# Designing an antibody Fv against a YggU family protein

The target is a YggU family protein: MYIHVKVVAGAPKESFSPRPSRAGQAKSSDHFEVSVKEKAERNEANNRVLALVASHFKVPVAKVRIVNGHRHPSKLLVVED

The starting Fv, numbered sequentially along each chain: VH: EVQLVQSGAEVKKPGSSVKVSCKASGGTSNSLAVSWVRQAPGQGLEWMGVIFPTLGLTNYAQKFQGRVTITADESTSTAYMELSSLRSEDTAVYYCARIFYDPATGEAVTYWGQGTLVTVSS VL: NFMLTQPHSVSESPGKTVTISCTRSSGDIDFVFVQWYQQRPGSAPTTVIYDNDERPSGVPDRFSGSIDSSSNSASLTISGLKTEDEADYYCQSIETSKVAEVFGGGTKLTVL

Predicted complex (target, then binder):
């Protein structure tokens, strides 16, 4: 499945929460806001995002890949399972 | 430097099958997904399906479900698309497309093969 | 199932600016990415914009991409038009509910 995340890098606290769609949904199973302490530079923030998504879906990190948005605050991921 | 090289053009009879190959060469990078896209003469691009080889994930467009099989051999960096029960409407150029991530630049760009013309005629 | 709708054709003079639209029929465009491909006659497509607004190395900075959330659409803008820009242009995005890709119908750009 595809998962969309909006990332805040360099945040004071780490967070992971559902993101409402434009239709005003209170919960989403495939749209998230993610805050990580890691800086946006290099792959540090991306690697932490992958780990948090993997933890949320209870899959190995190797089963999560960024498909689009490697350099963008919004990212499209693919998760097996 | 990244190149996708596809197998050569084919002429097929209705009811037969075709298998097109797509080999990645040049550069060093991780390829995540291989998509297959066709283009009938004078028409637009039509998505057929995708494989994520390292995830074991494959999906097909509903129009081709049951007739298309997409596979990959990571040891040779080659993907394949097989289309069965060919009809004259399947005459098209078949493209492979791969997203190539370059960790040095952070770019994740889709590269396209040169295309493979498949002509289905009696 | 959703569609990406593009104008069938656009034309403009050399040196001018053209914008090609790509409207998503359903699902929120803010939760996906749009790619743009250029296809010259007899050639394979090439990427001119990825991830909504990023240019691959080697693509001139006169090519730009954008998203408009309120109209649920993407746009490709080409400034300083050159005759070599005459081509077909396709937008592409994905379906979030399943692993599927969708292309727009394509836009023929004529530079007169």
């Amino acid at each position: 499945m595809y998962i969309h995340v909006k990332v805040v890098a360099g945040a004071p606290k780490e967070s992971f929460s559902p993101r409402p769609s434009r239709a005003g949904q209170a919960k989403s199973s495939d749209h998230f806001e993610v805050s990580v302490k890691e800086k946006a530079e290099r792959n540090e923030a991306n690697n932490r995002v992958l780990a948090l998504v993997a933890s949320h879906f209870k899959v190995p990190v190797a089963k999560v890949r960024i498909v689009n948005g490697h350099r963008h605050p919004s990212k499209l991921l693919v998760v097996e399972d | 430097e990244v190149q996708l090289v596809q197998s050569g053009a084919e002429v097929k009879k209705p009811g037969s099958s075709v298998k097109v190959s797509c080999k990645a060469s040049g550069g060093t990078s991780n390829s995540l997904a291989v998509s297959w896209v066709r283009q009938a003469p004078g028409q637009g691009l039509e998505w057929m399906g995708v494989i994520f080889p390292t995830l074991g994930l494959t999906n097909y467009a509903q129009k081709f479900q049951g007739r298309v099989t997409i596979t990959a051999d990571e040891s040779t960096s080659t993907a394949y698309m097989e289309l069965s029960s060919l009809r004259s409407e399947d005459t098209a150029v078949y493209y492979c497309a791969r997203i190539f991530y370059d960790p040095a630049t952070g770019e994740a760009v889709t590269y396209w093969g040169q295309g493979t013309l498949v002509t289905v005629s009696s | 199932n959703f569609m990406l709708t593009q104008p069938h054709s656009v034309s403009e003079s050399p040196g001018k600016t053209v914008t090609i639209s790509c409207t998503r029929s359903s699902g929120d465009i803010d939760f996906v990415f749009v790619q743009w491909y250029q296809q010259r006659p007899g050639s394979a497509p090439t990427t001119v914009i990825y991830d909504n607004d990023e240019r691959p190395s080697g693509v001139p900075d006169r090519f730009s991409g954008s998203i408009d959330s309120s109209s649920n659409s993407a746009s490709l803008t080409i400034s300083g038009l050159k005759t070599e820009d005459e081509a077909d242009y396709y937008c592409q995005s994905i379906e979030t509910s399943k692993v599927a890709e969708v292309f727009g119908g394509g836009t023929k750009l004529t530079v007169l």

Every structure and outcome here is computed, not measured.

## Step 1: light-chain F33Q/D51N

Problem: Light-chain Phe33 rests against target Asn68, Gly69, His72, Ser74, Lys75 and Leu76, while light-chain Asp51 hydrogen-bonds to Asn68 and the Gly69 backbone. What's the binding verdict on F33Q/D51N?

Solution: Unfavorable: predicted binding is far weaker, and the starting design remains the baseline. No reliable pose emerges, and the two edits' effects cannot be separated.

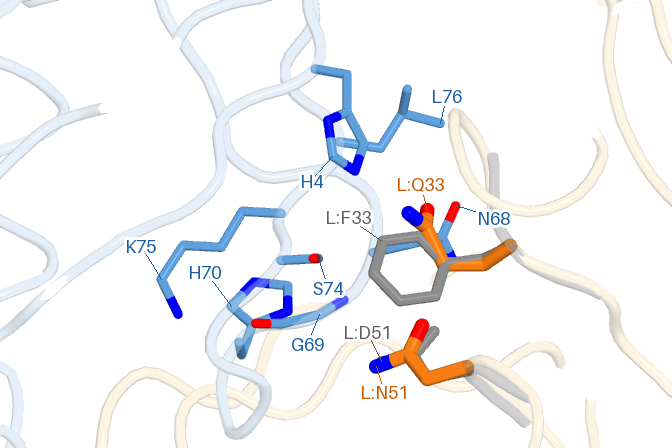
Light-chain F33Q/D51N overlaid on the earlier pose near target Asn68 and Gly69, with old side chains gray, new ones orange and target residues blue. Throughout, dashed lines are the polar contacts of just the one model drawn; the text follows the consensus of the predictions, so the two can differ.

## Step 2: light-chain F31H/F33N

Problem: Light-chain Phe31 touches target His4, Arg19, Ser21 and His31, and light-chain Phe33 covers the Asn68 patch. Is the F31H/F33N variant a weaker or stronger partner?

Solution: Weaker, the prediction suggests. Its placement is uncertain, but two polar replacements may sacrifice nonpolar packing.

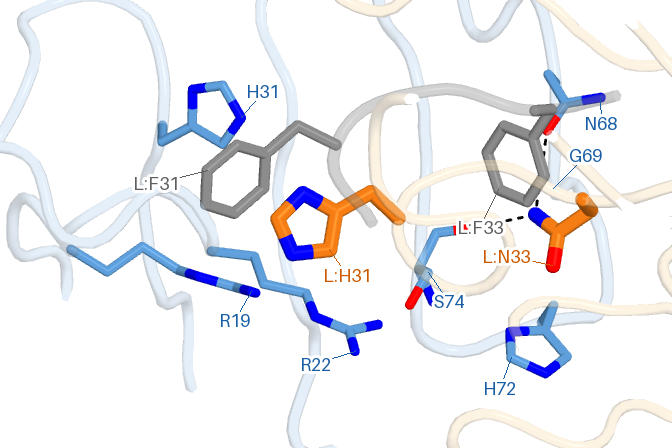
Light-chain F31H/F33N near target Arg19, His31 and Asn68.

## Step 3: heavy-chain E107Q, light-chain K98V

Problem: Heavy-chain Glu107 only grazes target Arg71, as light-chain Lys98 does target Tyr2. With E107Q/K98V, is binding tightened or loosened?

Solution: Loosened, as modelled, with no dependable pose. Both edits remove a charge, but such faint contacts do not explain the decline.

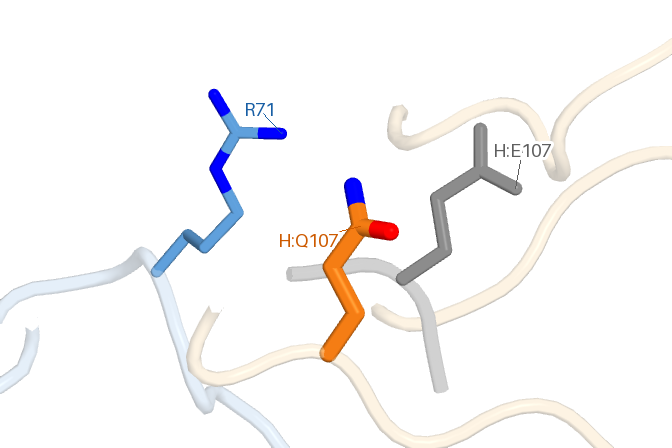
Heavy-chain E107Q beside target Arg71.

## Step 4: light-chain I94V

Problem: Light-chain Ile94 sits against target Tyr2 and Leu76. If we introduce I94V, should we expect the binder to improve?

Solution: Yes, improvement is expected, and I94V joins the baseline. Valine keeps Tyr2 but loses Leu76, while light-chain Gln35 gains a hydrogen bond to target Asn68. Trimming one carbon may let the neighboring surfaces settle closer.

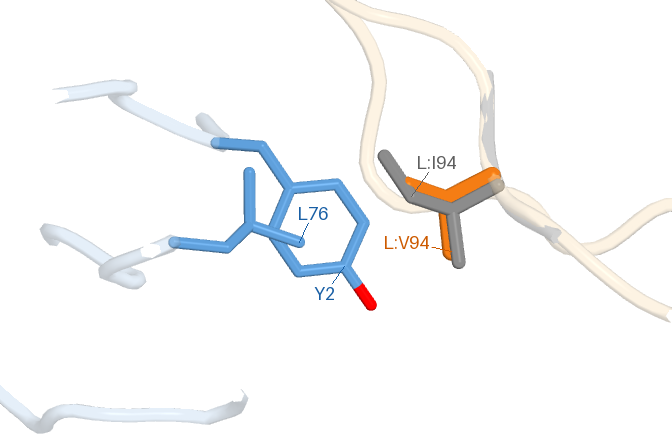
Light-chain I94V with target Tyr2 and Leu76.

## Step 5: light-chain F31L/V94G

Problem: Light-chain Phe31 lies on the target's His4 patch, and light-chain Val94 touches target Tyr2. What's the verdict on F31L/V94G?

Solution: Unfavorable: much weaker predicted binding. No trustworthy pose results. Losing the flat ring, losing the valine side chain or giving the loop glycine's flexibility could each contribute.

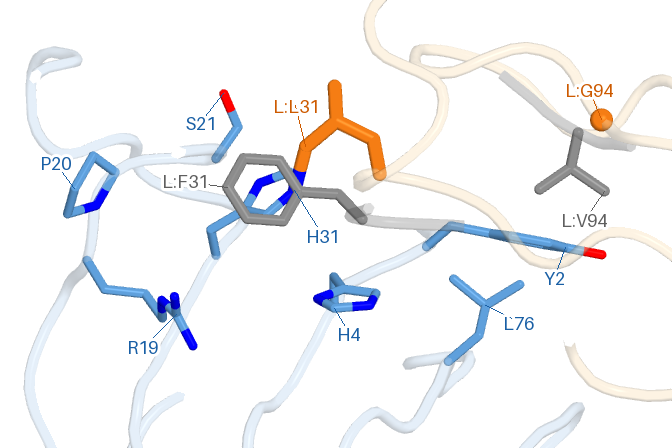
Light-chain F31L/V94G near target Tyr2, His4 and His31.

## Step 6: light-chain F33R

Problem: Light-chain Phe33, in CDR-L1, spans target Asn68, Gly69, His72 and Ser74 through Leu76. Does F33R make a weaker or stronger partner?

Solution: Far weaker, by prediction. The pose is unresolved, but a flexible cation probably substitutes poorly for a rigid nonpolar ring, particularly near target Lys75.

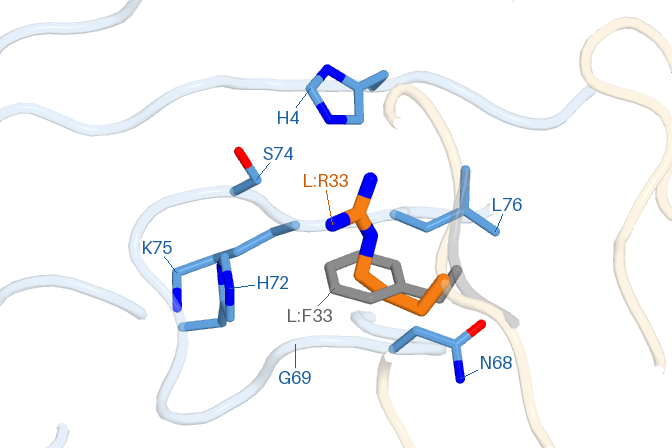
Light-chain F33R overlaid on the earlier pose, near target Asn68 and Lys75.

## Step 7: heavy-chain F52W, light-chain F33Q

Problem: Heavy-chain Phe52 nestles against target Tyr2, Val67 and Val78, and light-chain Phe33 covers the Asn68 patch. Does F52W/F33Q tighten or loosen binding?

Solution: Computed binding loosens greatly, with no convincing pose. Given step 6, losing Phe33 may suffice, so the larger tryptophan cannot be judged separately.

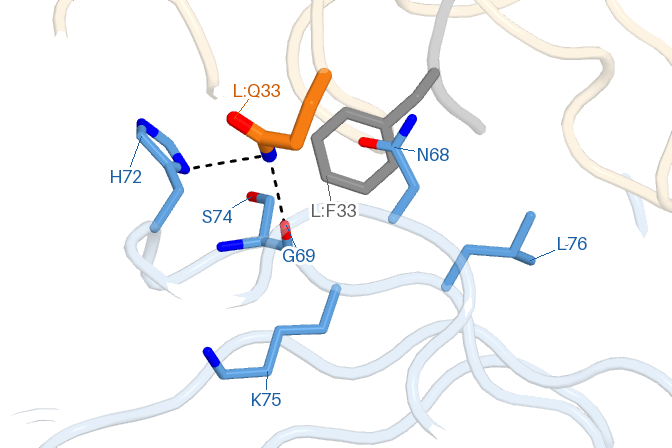
Light-chain F33Q near target Asn68, His72 and Leu76.

## Step 8: light-chain V99T

Problem: Light-chain Val99, in CDR-L3, contacts target Met1 and Tyr2. Should we expect V99T to improve the binder?

Solution: No, expect no meaningful change; the baseline keeps valine. Threonine preserves both contacts, probably because its shape is similar. A new hydrogen bond from light-chain Thr96 to target Asp30 brings no evident net gain.

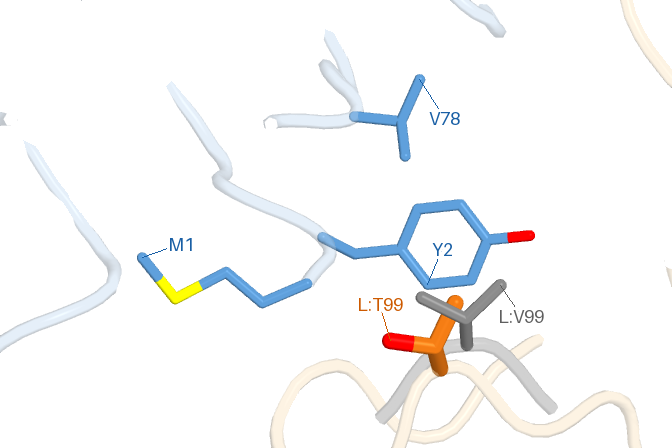
Light-chain V99T beside target Met1 and Tyr2.

## Step 9: light-chain F33N

Problem: The target residues touching light-chain Phe33 include polar Asn68, His72 and Ser74. What's the binding verdict on F33N alone?

Solution: Unfavorable: far weaker binding is predicted, without a reliable pose. A small amide probably cannot fill the ring's space, however polar its neighbors.

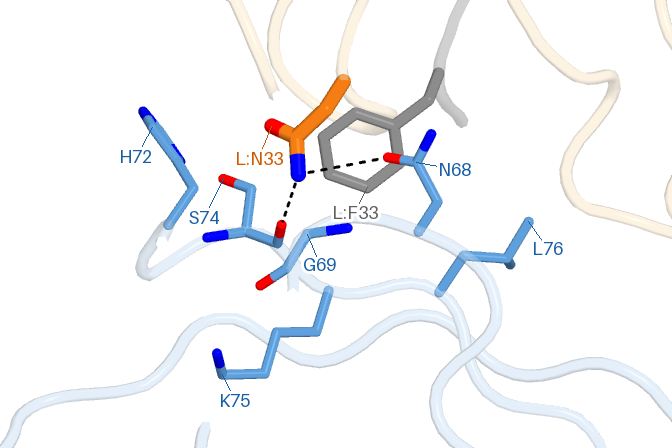
Light-chain F33N near target Asn68, His72 and Ser74.

## Step 10: light-chain F33Y

Problem: Tyrosine adds a hydroxyl to the light-chain Phe33 ring, which lies against target Gly69, Leu76 and their neighbors. Is the F33Y variant a weaker or stronger partner?

Solution: Much weaker, it appears from the prediction, and its placement is uncertain. Aromaticity seems insufficient: the site may lack room or a bonding partner for the hydroxyl.

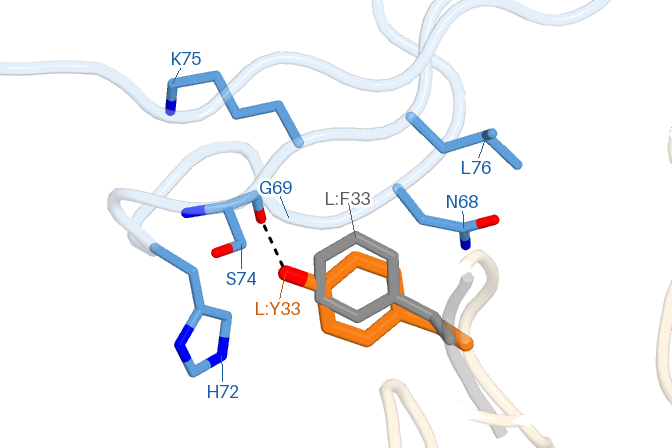
Light-chain F33Y near target Gly69, Ser74 and Leu76.

## Step 11: heavy-chain G106D

Problem: Heavy-chain Gly106, in CDR-H3, just brushes target His70 and Arg71. With G106D, is binding tightened or loosened?

Solution: Tightened, as modelled, so G106D enters the baseline. Aspartate now rests against Arg71. Added surface and complementary charge plausibly help, although this aspartate shows no salt bridge.

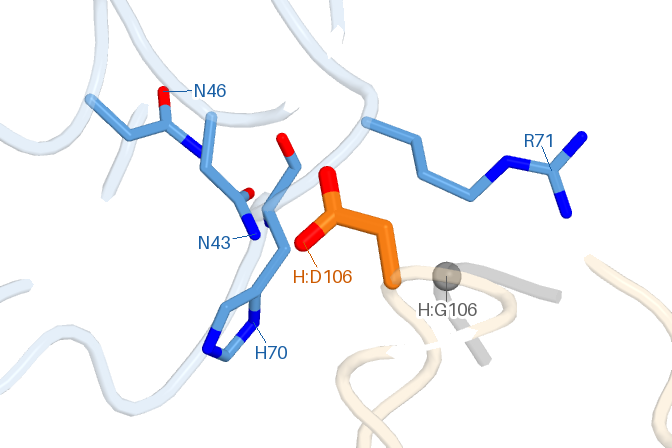
Heavy-chain G106D beside target His70 and Arg71.

## Step 12: light-chain D28Y

Problem: Light-chain Asp28 lies against target Arg22 and forms a salt bridge with it. If we introduce D28Y, should we expect improvement?

Solution: No, expect a decline. Tyrosine still touches Arg22 and hydrogen-bonds to target Gln25, but the salt bridge disappears, as does light-chain Asp30's backbone hydrogen bond to target His4. Those losses probably outweigh the gain.

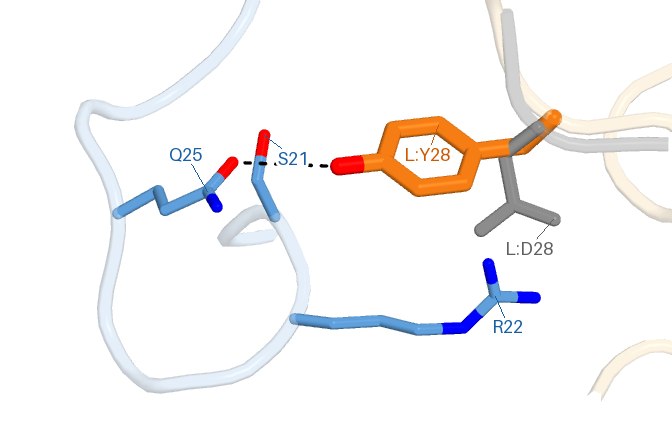
Light-chain D28Y with target Arg22 and Gln25.

## Step 13: heavy-chain L55Y, light-chain K98Y

Problem: Heavy-chain Leu55, in CDR-H2, contacts target Lys63, Arg65, Val78 and Glu80; light-chain Lys98 skims target Tyr2. What's the verdict on L55Y/K98Y?

Solution: Unfavorable: predicted binding falls sharply. Heavy-chain Tyr55 loses Lys63 while keeping the rest, and light-chain Tyr98 finds no consistent contact. The ring may fit leucine's site poorly, but either edit could be responsible.

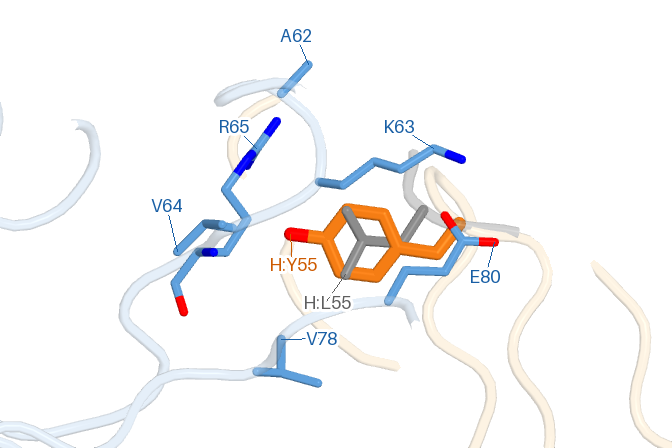
Heavy-chain L55Y near target Lys63, Arg65 and Val78.

## Step 14: heavy-chain L55W, light-chain K98V

Problem: Take the same pair, heavy-chain Leu55 on the target's Val78 patch and light-chain Lys98 near target Tyr2. Does L55W/K98V make a weaker or stronger partner?

Solution: Weaker, by prediction. Tryptophan keeps leucine's contacts and hydrogen-bonds to the target Ala62 backbone, while valine hardly reaches Tyr2. These contacts leave the decline unexplained.

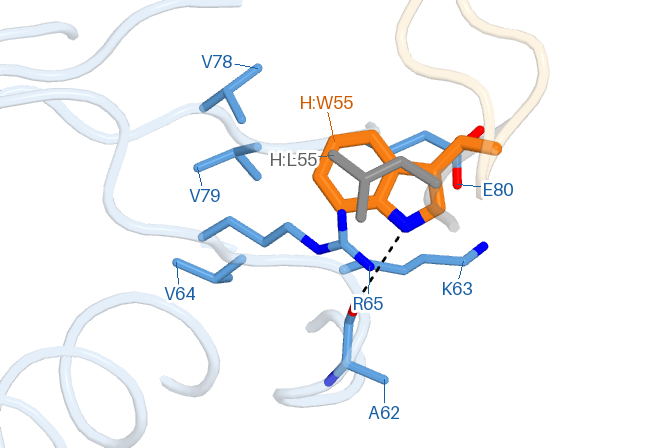
Heavy-chain L55W near target Ala62, Lys63 and Val78.

## Step 15: heavy-chain I99M/T105R

Problem: Heavy-chain Ile99 and Thr105 make only glancing contact with target Val67 and Arg71, respectively. With I99M/T105R, is binding tightened or loosened?

Solution: Tightened, the prediction suggests, and both edits join the baseline. Methionine settles against Val67, and the new arginine's backbone hydrogen-bonds to Arg71. Either gain might offset the contacts that light-chain Phe33 and Asp53 lose with target His72.

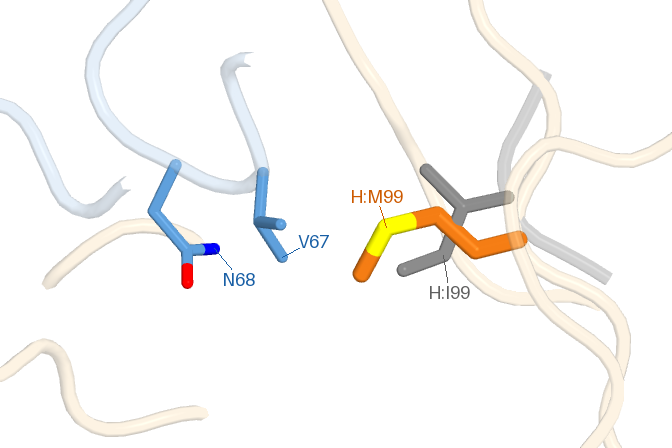
Heavy-chain I99M beside target Val67 and Asn68.

## Step 16: light-chain F33N

Problem: In this baseline, light-chain Phe33 touches target Asn68, Gly69 and Ser74 through Leu76. Should we expect F33N to improve the binder here?

Solution: No, expect a steep decline. Asparagine hydrogen-bonds to Asn68 and the Ser74 backbone and touches target His72, but abandons Gly69, Lys75 and Leu76. Other contacts shift too: light-chain Phe31 gains backbone hydrogen bonds but leaves target Ser21, and heavy-chain Leu55 leaves target Arg65. The new bonds apparently cannot replace the ring's packing.

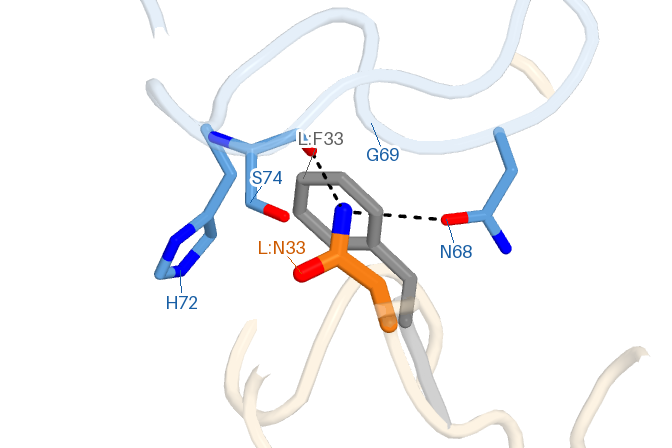
Light-chain F33N near target Asn68 and Ser74, with the old binder overlaid on the new pose.

## Step 17: heavy-chain A108K, light-chain T96K

Problem: Heavy-chain Ala108 grazes target Val67 and His70. Light-chain Thr96 hydrogen-bonds to target Asp30 and, backbone to backbone, to target Tyr2. What's the verdict on A108K/T96K?

Solution: Unfavorable: weaker predicted binding. Heavy-chain Lys108 scarcely engages. Light-chain Lys96 forms a salt bridge with target Asp30 and contacts target His31 and Leu76, and light-chain contacts with target His72 return. However, the Tyr2 bond vanishes, along with light-chain Asp28's bond to the target Arg22 backbone. These losses may dominate, though neither edit is isolated.

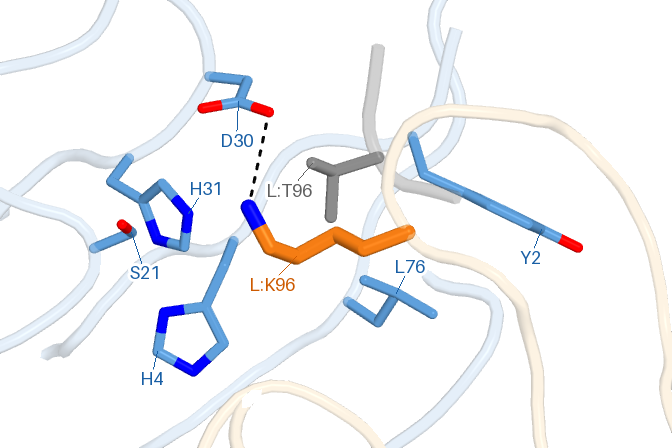
Light-chain T96K near target Tyr2, Asp30 and His31.

## The final design and its lessons

The best design carries light-chain I94V and heavy-chain I99M/T105R/G106D: VH: EVQLVQSGAEVKKPGSSVKVSCKASGGTSNSLAVSWVRQAPGQGLEWMGVIFPTLGLTNYAQKFQGRVTITADESTSTAYMELSSLRSEDTAVYYCARMFYDPARDEAVTYWGQGTLVTVSS VL: NFMLTQPHSVSESPGKTVTISCTRSSGDIDFVFVQWYQQRPGSAPTTVIYDNDERPSGVPDRFSGSIDSSSNSASLTISGLKTEDEADYYCQSVETSKVAEVFGGGTKLTVL

It is predicted to bind far better than the start, with moderate confidence in its interface.

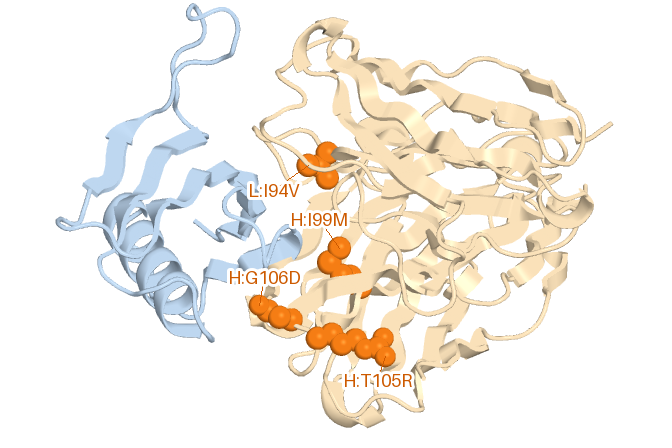
The final complex, target pale blue and binder pale orange, with side chains that differ from the start as orange spheres.

Above all, the predictions favor light-chain Phe33 against the target's Asn68 and Leu76 patch, with light-chain Gln35 and Asp51 supplying hydrogen bonds to Asn68. They also favor acidic light-chain Asp28 opposite target Arg22 and compact light-chain Val94 against target Tyr2. Light-chain position 99 accepts valine or threonine.

On the heavy chain, they favor Asp106 beside target Arg71 and, as a pair, Met99 and Arg105, which reach target Val67 and Arg71. Heavy-chain Phe52 and Leu55 and light-chain Phe31 provide further nonpolar packing, although none is edited alone.

The predictions argue against polar or charged replacements for light-chain Phe33, even tyrosine, and more tentatively against bulky aromatics at heavy-chain position 55. On this target, they favor keeping established packing and charge pairs over trading them for new hydrogen bonds.